Our starting design is a nanobody that rests all three of its CDR loops against a kinesin light chain sequence from Leotiomyceta fungi, mostly on a hydrophobic, helical surface.

The target sequence: METRKRVLGEEHPSTLTSMNNLAFTWKGQGRDADALRLMNQCLELLMKVLGMSHPNTVSALTTLLQWSGVDLESLSSMVGDASTTRNE

The starting nanobody: QVKLEESGGGLVQAGRSLRLSCAASEHLDSLFIIGWFRQAPGKERESVAVIVVRADLTSYADSVKGRFTISRDNAKKTLYLQMNSLKPEDTAVYYCAANDRDELLRWSWGQGTQVTVSS

Folding the sequences together gives this model.
């Protein structure tokens, strides 16, 4: 039962949520290399299952950029052009 | 570990253009982020423009948005920065840098190329 659930659930949303949560836990513990590796694996699965435009995929990518030491302001510059719906 | 070599820097008048190139020793798909960074005298190094290789997404610093364009040629293993409408405040050493696709803390930096913009 457990083994079959784990194999069938590898790409399951709850498994991806668990990977994300563990990566953040490791980041908070100072295990930066482990956190980055796990979040990168999570991103690869999110891209495969949900695609690049899905909010969860974008969120994982944004997290990896921040953890990689790329200036967060660079991301804000990209997001700052999101005025396609001015009436929001 | 990828080796990066910049070229195309020089002295140029304000309002003119330059194109920087960065040759990589490995295929760009071995990288997670590749981009351009710059450091002016007495200032901290800052991000200019980056590509997230797997997603083919770009990001720009506010100060260069609309003037600079980052691009790549995978077959040539080369990254480019087209710098238009150059200003004296763009004067800096420009670095090409990238991190490894699987080990995101492993960064490689080029030697840098000087860009000097005169008024």
């Amino acid at each position: 039962m457990e083994t079959r659930k784990r194999v069938l659930g590898e790409e399951h949303p709850s498994t991806l949520t668990s990977m994300n949560n563990l990566a953040f836990t490791w980041k908070g513990q100072g295990r930066d290399a482990d956190a980055l590796r796990l979040m990168n694996q999570c991103l690869e699965l999110l891209m495969k299952v949900l695609g690049m435009s899905h909010p969860n995929t974008v969120s994982a990518l944004t997290t990896l950029l921040q953890w990689s030491g790329v200036d967060l302001e660079s991301l804000s510059s990209m997001v700052g052009d999101a005025s396609t719906t001015r009436n929001e | 570990q990828v080796k990066l070599e910049e070229s195309g820097g020089g002295l140029v008048q304000a309002g003119r253009s330059l194109r920087l190139s960065c040759a990589a020793s490995e295929h760009l798909d071995s990288l997670f982020i590749i981009g351009w960074f710059r450091q002016a005298p007495g200032k901290e190094r800052e991000s200019v423009a980056v590509i997230v290789v797997r997603a083919d997404l770009t990001s720009y610093a506010d100060s260069v948005k609309g003037r600079f364009t980052i691009s790549r040629d995978n077959a040539k293993k080369t990254l480019y920065l087209q710098m238009n409408s150059l200003k004296p405040e763009d004067t800096a050493v420009y670095y090409c840098a990238a991190n490894d696709r699987d080990e995101l803390l492993r960064w490689s930096w080029g030697q840098g190329t000087q860009v000097t913009v005169s008024s």

Numbering runs sequentially along each chain and follows no antibody scheme. Every structure here is computed, and the effect of each sequence change is inferred from a model's assessment of the interface, with nothing measured.

In CDR1, Phe32 lies against the target's Leu43 and Leu64, and Ile33 against its Leu65 and Val70. In CDR2, Val52 meets target Leu65 and Ala55 meets target Met52, while Arg54 hydrogen-bonds to target Asn40 and Ser59 to the backbone of target Ser74. In CDR3, Arg101 bonds through its backbone to target Asn40, Leu104 and Leu105 flank target Leu36, and Trp107 covers target Val70. This is the parent sequence until a variant improves on it.

We begin with serine in place of Arg54, isoleucine in place of Thr58 and arginine in place of Ser59. By the model, this variant is far less likely to bind. It has no reliable placement on the target, so we can only reason from the old contacts. Serine is probably too short to reach target Asn40, and arginine may be too bulky for the spot beside target Ser74.

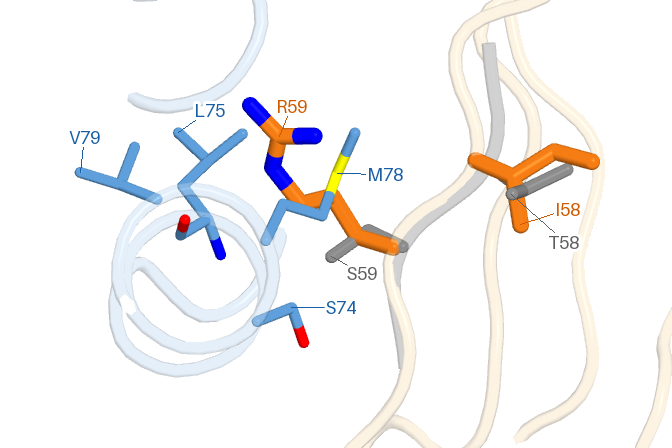
Arg59 and Ile58 overlaid on the parent's pose near target Ser74, Leu75 and Met78, with old side chains gray, new ones orange and target residues blue. Each close-up shows one of several predicted models, with close polar atoms joined by dashes; the text goes by what most predictions agree on, which may be fewer bonds.

Next come alanine in place of Thr58 and glycine in place of Asp102. The predicted effect is negative, and the model again settles on no pose. The original residues only graze target Met78 and Asn40, respectively, so their contacts explain little. Glycine might loosen CDR3.

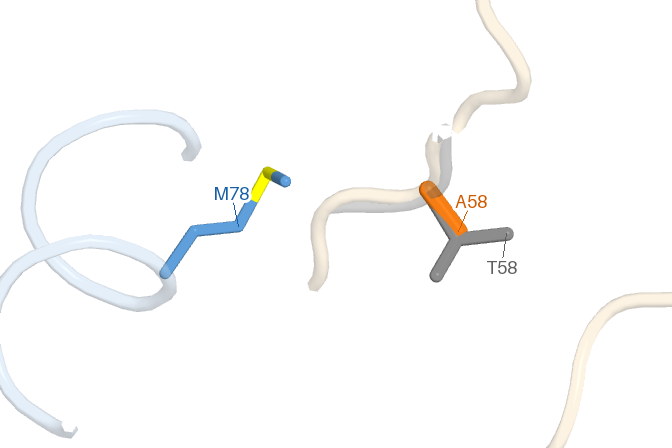
Ala58 overlaid on the parent's pose beside target Met78.

With asparagine in place of Ser59, valine in place of Leu104 and phenylalanine in place of Leu105, predicted binding is much weaker. No dependable pose emerges. The two leucines had covered a stretch of target helix from Asp32 to Asn40, and shortening one while enlarging the other could spoil that fit. The bond to target Ser74 is also at risk.

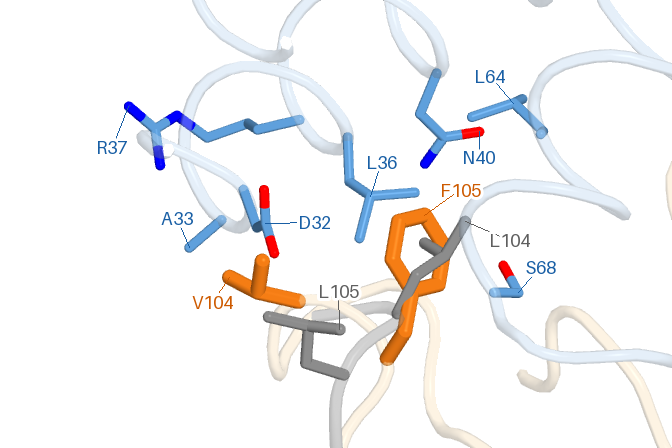
Val104 and Phe105 overlaid on the parent's pose near target Asp32, Ala33, Leu36 and Asn40.

Now take tyrosine in place of Phe32, arginine in place of Leu105 and tyrosine in place of Trp107. The calculation strongly disfavors this combination and cannot place it with confidence. All three positions had made nonpolar contacts, to target Leu43, Leu64, Leu36 and Val70 among others. Hydroxyls and a charge are plausibly costly to bury there.

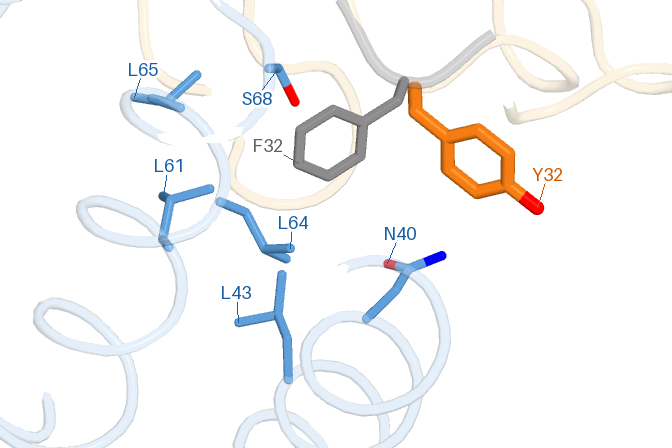
Tyr32 overlaid on the parent's pose near target Leu43 and Leu64.

Another variant has glutamine in place of Arg54 and tyrosine in place of Leu104. It is less likely to bind, by the model, and its pose is uncertain. Glutamine can still hydrogen-bond but gives up arginine's reach and charge, while a rigid ring may not fit where leucine sat among target Leu36, Asn40 and Leu64.

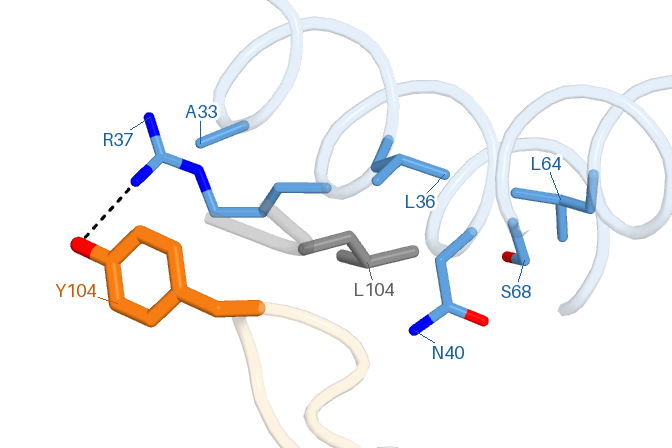
Tyr104 with target Leu36, Asn40 and Leu64.

Then we have tyrosine in place of Ala55 and glutamate in place of Arg101. The predicted effect is positive. Where alanine touched target Met52, the ring now lies against target Leu43 and Met47, and the binder's Leu57 takes up the Met52 contact. Glu101 makes no consistent contact, and the backbone bond to target Asn40 is gone. The added hydrophobic packing seems the likelier source of the gain, though the substitutions are not tested apart. Both enter the parent sequence.

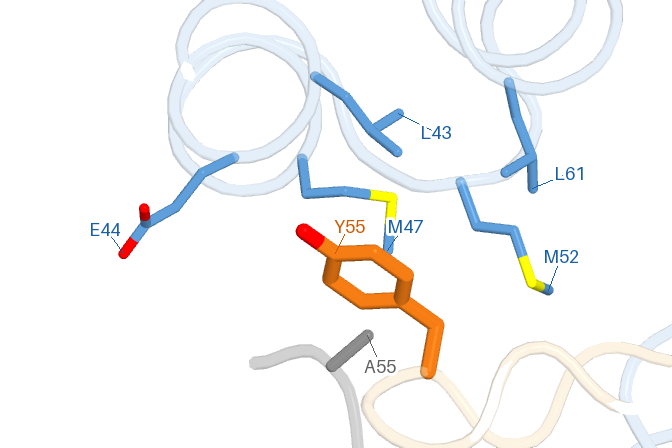
Tyr55 with target Leu43, Met47 and Met52.

On that background come leucine in place of Phe32, methionine in place of Ile33 and asparagine in place of Ser59. Predicted binding becomes much weaker, with no trustworthy pose. The CDR1 substitutions keep the hydrophobic character but alter the shapes presented to target Leu64, Leu65 and Val70, and asparagine may not reproduce serine's bond to the target's Ser74 backbone.

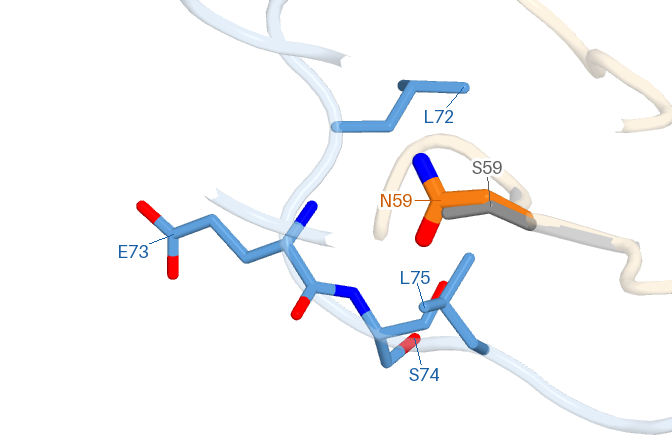
Asn59 overlaid on the parent's pose near target Ser74 and Leu75.

Consider asparagine in place of Tyr55, together with tyrosine in place of Leu57. The calculation disfavors the pair heavily and finds no convincing pose. A small polar amide is presumably a poor replacement for the ring on target Leu43 and Met47, and a ring two positions along, where leucine met target Met52, does not appear to compensate.

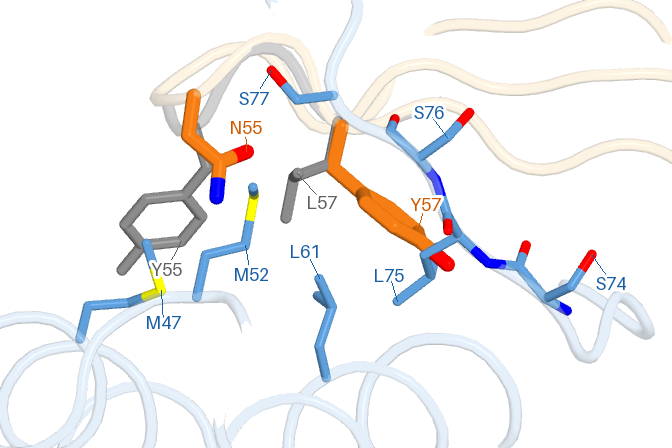
Asn55 and Tyr57 overlaid on the parent's pose near target Met47, Met52 and Leu61.

Proline in place of Val50 and valine in place of Asp56 give a variant that the model finds far less likely to bind. Its placement is unresolved. Asp56 had no lasting contact, whereas Val50 sat against target Val70 and Leu72. Proline lacks a backbone NH and could distort the strand that supports this contact.

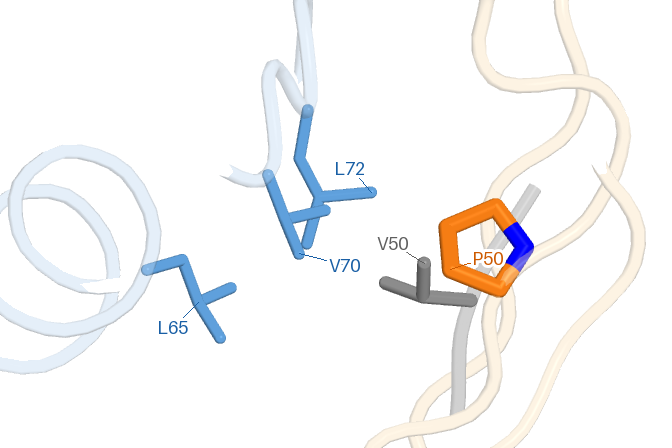
Pro50 with target Leu65, Val70 and Leu72.

With proline in place of Thr58 and isoleucine in place of Leu104, predicted binding is essentially unchanged. The nanobody shifts. Ile104 keeps target Leu36 and trades Asn40 for Ala33, Pro58 makes no regular contact, and Tyr55 gains hydrogen bonds to target Asn40. Meanwhile Ile33 leaves target Leu65 and Ser59 loses its bond to target Ser74. Gains and losses seem to cancel, and the parent sequence stays.

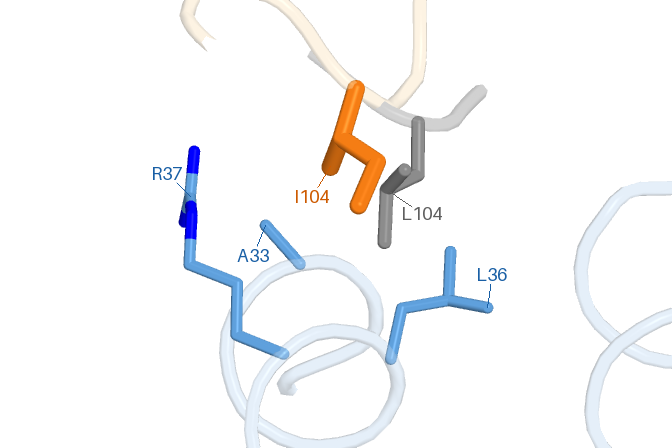
Ile104 with target Ala33, Leu36 and Arg37, the parent overlaid on the new pose.

Now for phenylalanine in place of Tyr55 and valine in place of Leu104. The predicted effect is negative. In a shifted pose, the ring keeps target Leu43 and Met47 and adds Asn40 and Glu44. Val104 exchanges target Asn40 for Ala33, and Ser59 leaves target Leu75. These contacts do not clearly explain the decline, which could come from the missing hydroxyl, the shorter side chain at 104, or both.

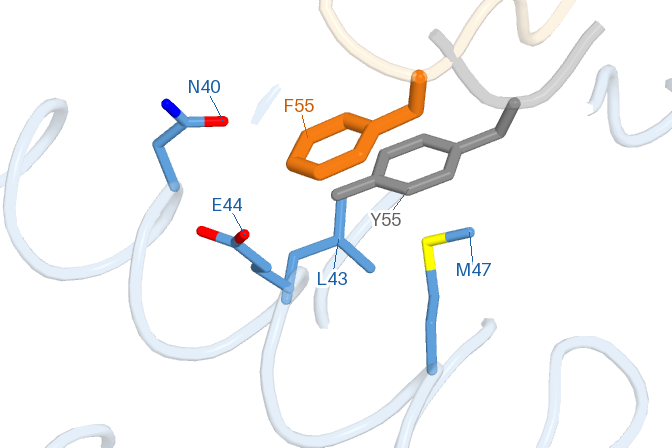
Phe55 with target Asn40, Leu43, Glu44 and Met47.

The next variant carries threonine in place of Ile33 and lysine in place of Arg54. It is favored by the calculation. Lysine preserves the salt bridge that arginine makes with target Glu44 in the parent. Threonine only brushes target Leu65, where isoleucine packed against both Leu65 and Val70. Elsewhere Glu101 gains a hydrogen bond to target Asn40, and Ser59 gives up target Ser74 and Leu75 for Met78. The benefit may therefore be indirect, with the loops settling differently. Both substitutions carry forward.

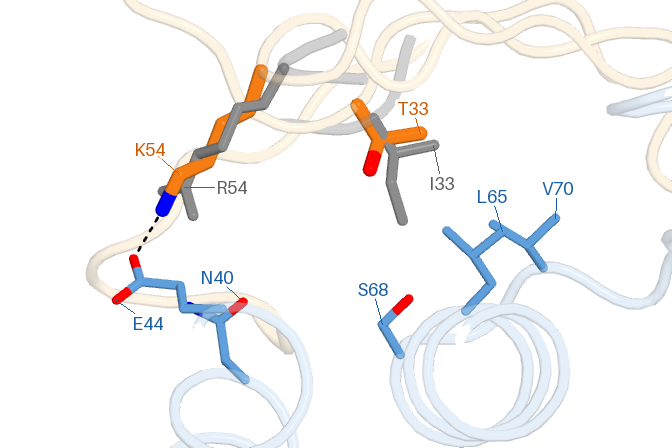
Thr33 and Lys54 with target Asn40, Glu44, Leu65 and Val70.

Tyrosine in place of Thr33, isoleucine in place of Val52 and lysine in place of Leu57 come next. Predicted binding is much weaker, and no pose is well supported. Thr33 and Val52 both border target Leu65, so enlarging them together may crowd it. Leu57 had rested on target Met52 and Met78, but we cannot separate the effect of replacing it.

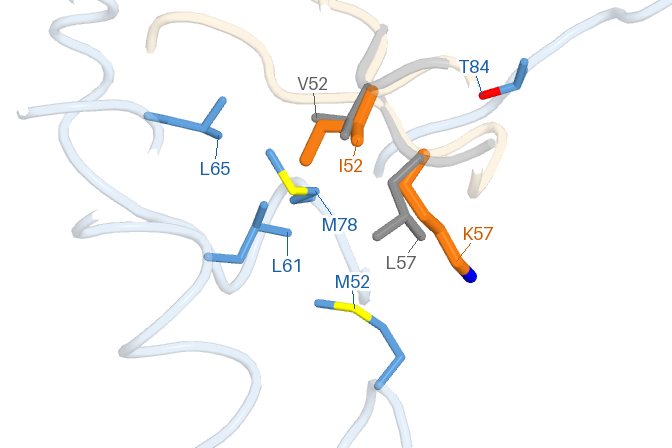
Ile52 and Lys57 overlaid on the parent's pose near target Met52, Leu61, Leu65 and Met78.

Here we have tyrosine in place of Phe32, methionine in place of Val50 and isoleucine in place of Lys54. The predicted effect is strongly negative, leaving the model unsure of the pose. Isoleucine cannot form the salt bridge to target Glu44. The other substitutions may add to the cost, putting a hydroxyl near target Leu64 and a longer chain against target Val70 and Leu72.

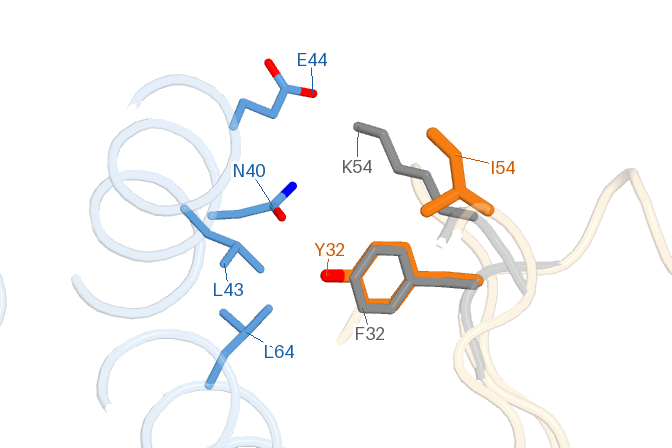
Tyr32 and Ile54 overlaid on the parent's pose near target Leu43, Glu44 and Leu64.

Now consider proline in place of Val53, glycine in place of Asp56 and lysine in place of Leu57. By the model, this variant is more likely to bind. The pose shifts, and Gly56 forms a backbone-to-backbone hydrogen bond with target Met78, where aspartate only skimmed target Thr84 and Arg86. Lys57 lies along target Met52, Leu61 and Leu75 and hydrogen-bonds to Ser77, which suits a hydrocarbon stem with a polar tip. Ile51 picks up target Met78, and Tyr55 adds target Met52 and Leu61.

Pro53, like the valine, has no stable contact, but with glycine it may reshape the loop. Lys57 also appeared in a strongly disfavored variant, so its value may depend on its companions. All three join the parent sequence.

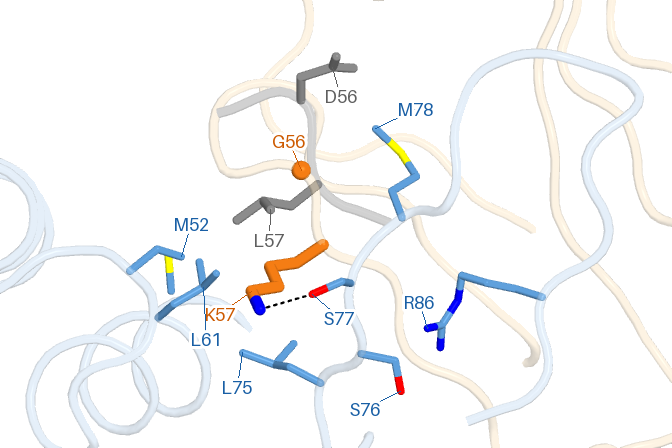
Gly56 and Lys57 with target Met52, Leu61, Leu75, Ser77 and Met78.

With tyrosine in place of Lys57 and histidine in place of Glu101, predicted binding is weaker. The nanobody moves, and Tyr57 keeps target Met52 and Leu61 but loses Leu75 and the hydrogen bond to Ser77. Histidine removes a like-charge encounter with target Glu44, yet hardly reaches target Asn40, to which glutamate was bonded. The lost hydrogen bonds may outweigh that relief.

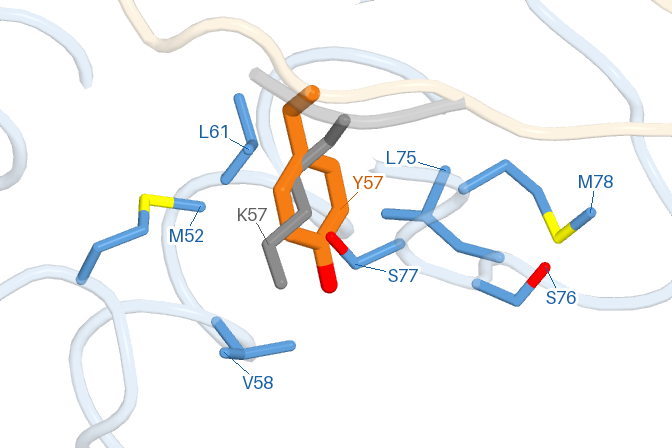
Tyr57 with target Met52, Leu61, Leu75 and Ser77.

Then come phenylalanine in place of Thr58, leucine in place of Ser59 and leucine in place of Glu101. The calculation disfavors them. The pose changes and all three find packing partners, including target Asp81, Leu75 and Leu64, respectively. But the parent's hydrogen bonds from these positions to target Ser76, Ser74 and Asn40 disappear, as does one from framework Ser47 to target Asp71. The new packing apparently does not repay them.

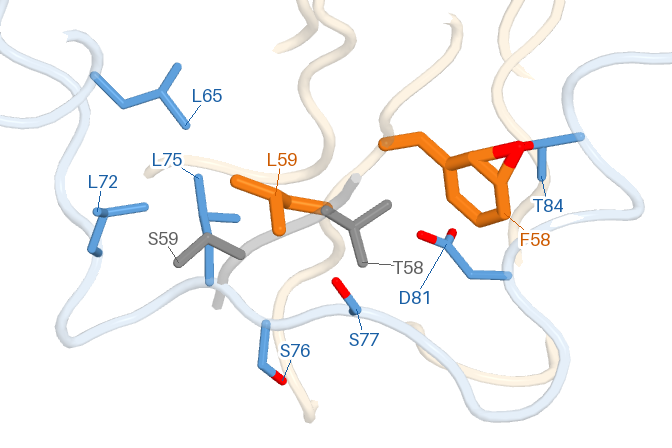
Phe58 and Leu59 with target Leu75, Ser76, Ser77 and Asp81.

Isoleucine in place of Thr33 is now paired with tyrosine in place of Val50. The model finds this far less likely to bind. Both residues press on target Leu65 and Val70 in a shifted pose. Position 50 loses target Leu72, Ser47 loses target Asp71 and Leu72, and Ile51 leaves target Met78. Ile33 was present in earlier parents, so the bulky tyrosine is the likelier cause, perhaps by displacing the target's loop.

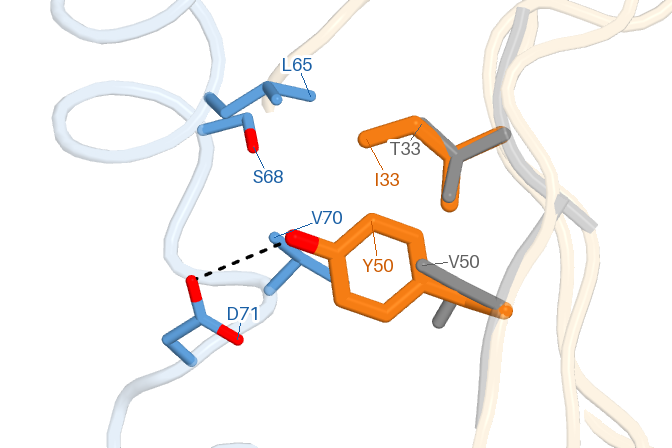
Ile33 and Tyr50 with target Leu65, Val70 and Asp71, the parent overlaid on the new pose.

With methionine in place of Val52 and leucine in place of Ser59, the predicted effect is strongly negative. The binder's Met52 adds target Leu61 to its Leu65 contact, while Leu59 meets target Leu65 and Met78 instead of Leu72 and Ser74. The pose shifts, and Gly56 loses its backbone bond to target Met78. Larger side chains here probably keep the target's loop from lying close along CDR2.

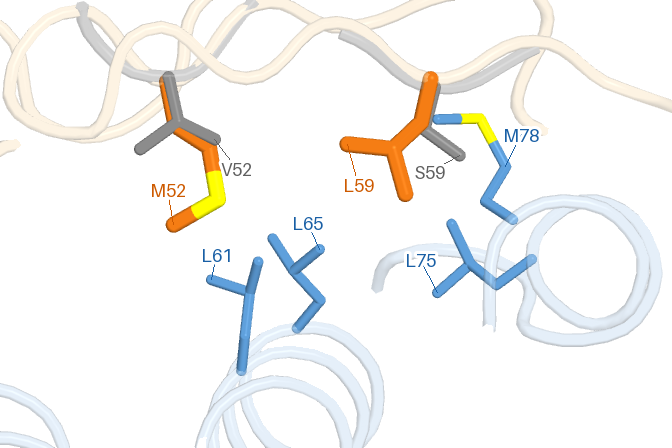
Met52 and Leu59 of the binder with target Leu61, Leu65 and Met78, the parent overlaid on the new pose.

The best design overall is thus the starting nanobody with Thr33, Pro53, Lys54, Tyr55, Gly56, Lys57 and Glu101. Its predicted binding is much stronger than the start's, and the model is confident of its interface.

Its sequence: QVKLEESGGGLVQAGRSLRLSCAASEHLDSLFTIGWFRQAPGKERESVAVIVPKYGKTSYADSVKGRFTISRDNAKKTLYLQMNSLKPEDTAVYYCAANDEDELLRWSWGQGTQVTVSS

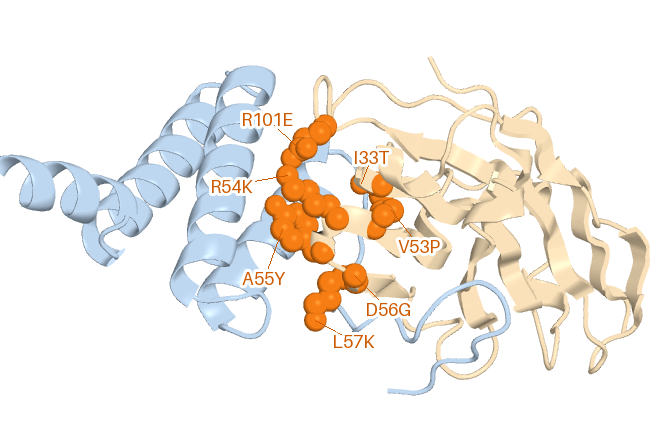
The final complex, with the target pale blue, the binder pale orange and side chains that differ from the start shown as orange spheres.

So what does this target want? Substitutions always came in groups, which makes each preference an inference. On the helices, the predictions favor well-fitted hydrophobic cover: Tyr55 over target Leu43, Met47, Met52 and Leu61, Phe32 on target Leu64, leucines at 104 and 105 around target Leu36, and Trp107 on target Ser68 and Val70. Isoleucine at 104 appears tolerable. They also favor a positive side chain at 54 for target Glu44, and a hydrogen-bonding partner at 101 for target Asn40, even at the price of a nearby like charge.

Along the target's loop from Val70 to Ala82, the predictions favor close approach and hydrogen bonds. Gly56 and Thr58 pair backbone to backbone with target Met78 and Ser76, Lys57 reaches target Ser77, and Ser59 bonds to target Ser74. The framework helps too, with Ser47, Lys65 and Arg72 engaging target Asp71, Ser74 and Asp81, respectively. Compact residues suit the region around target Leu65, Val70 and Leu72, with threonine at 33 and valines at 50 and 52.

The predictions argue against added bulk at 50, 52 and 59, against removing the charge at 54 or the ring at 32 or 55, and against trading the hydrogen bonds to the target's loop for extra hydrophobic contact.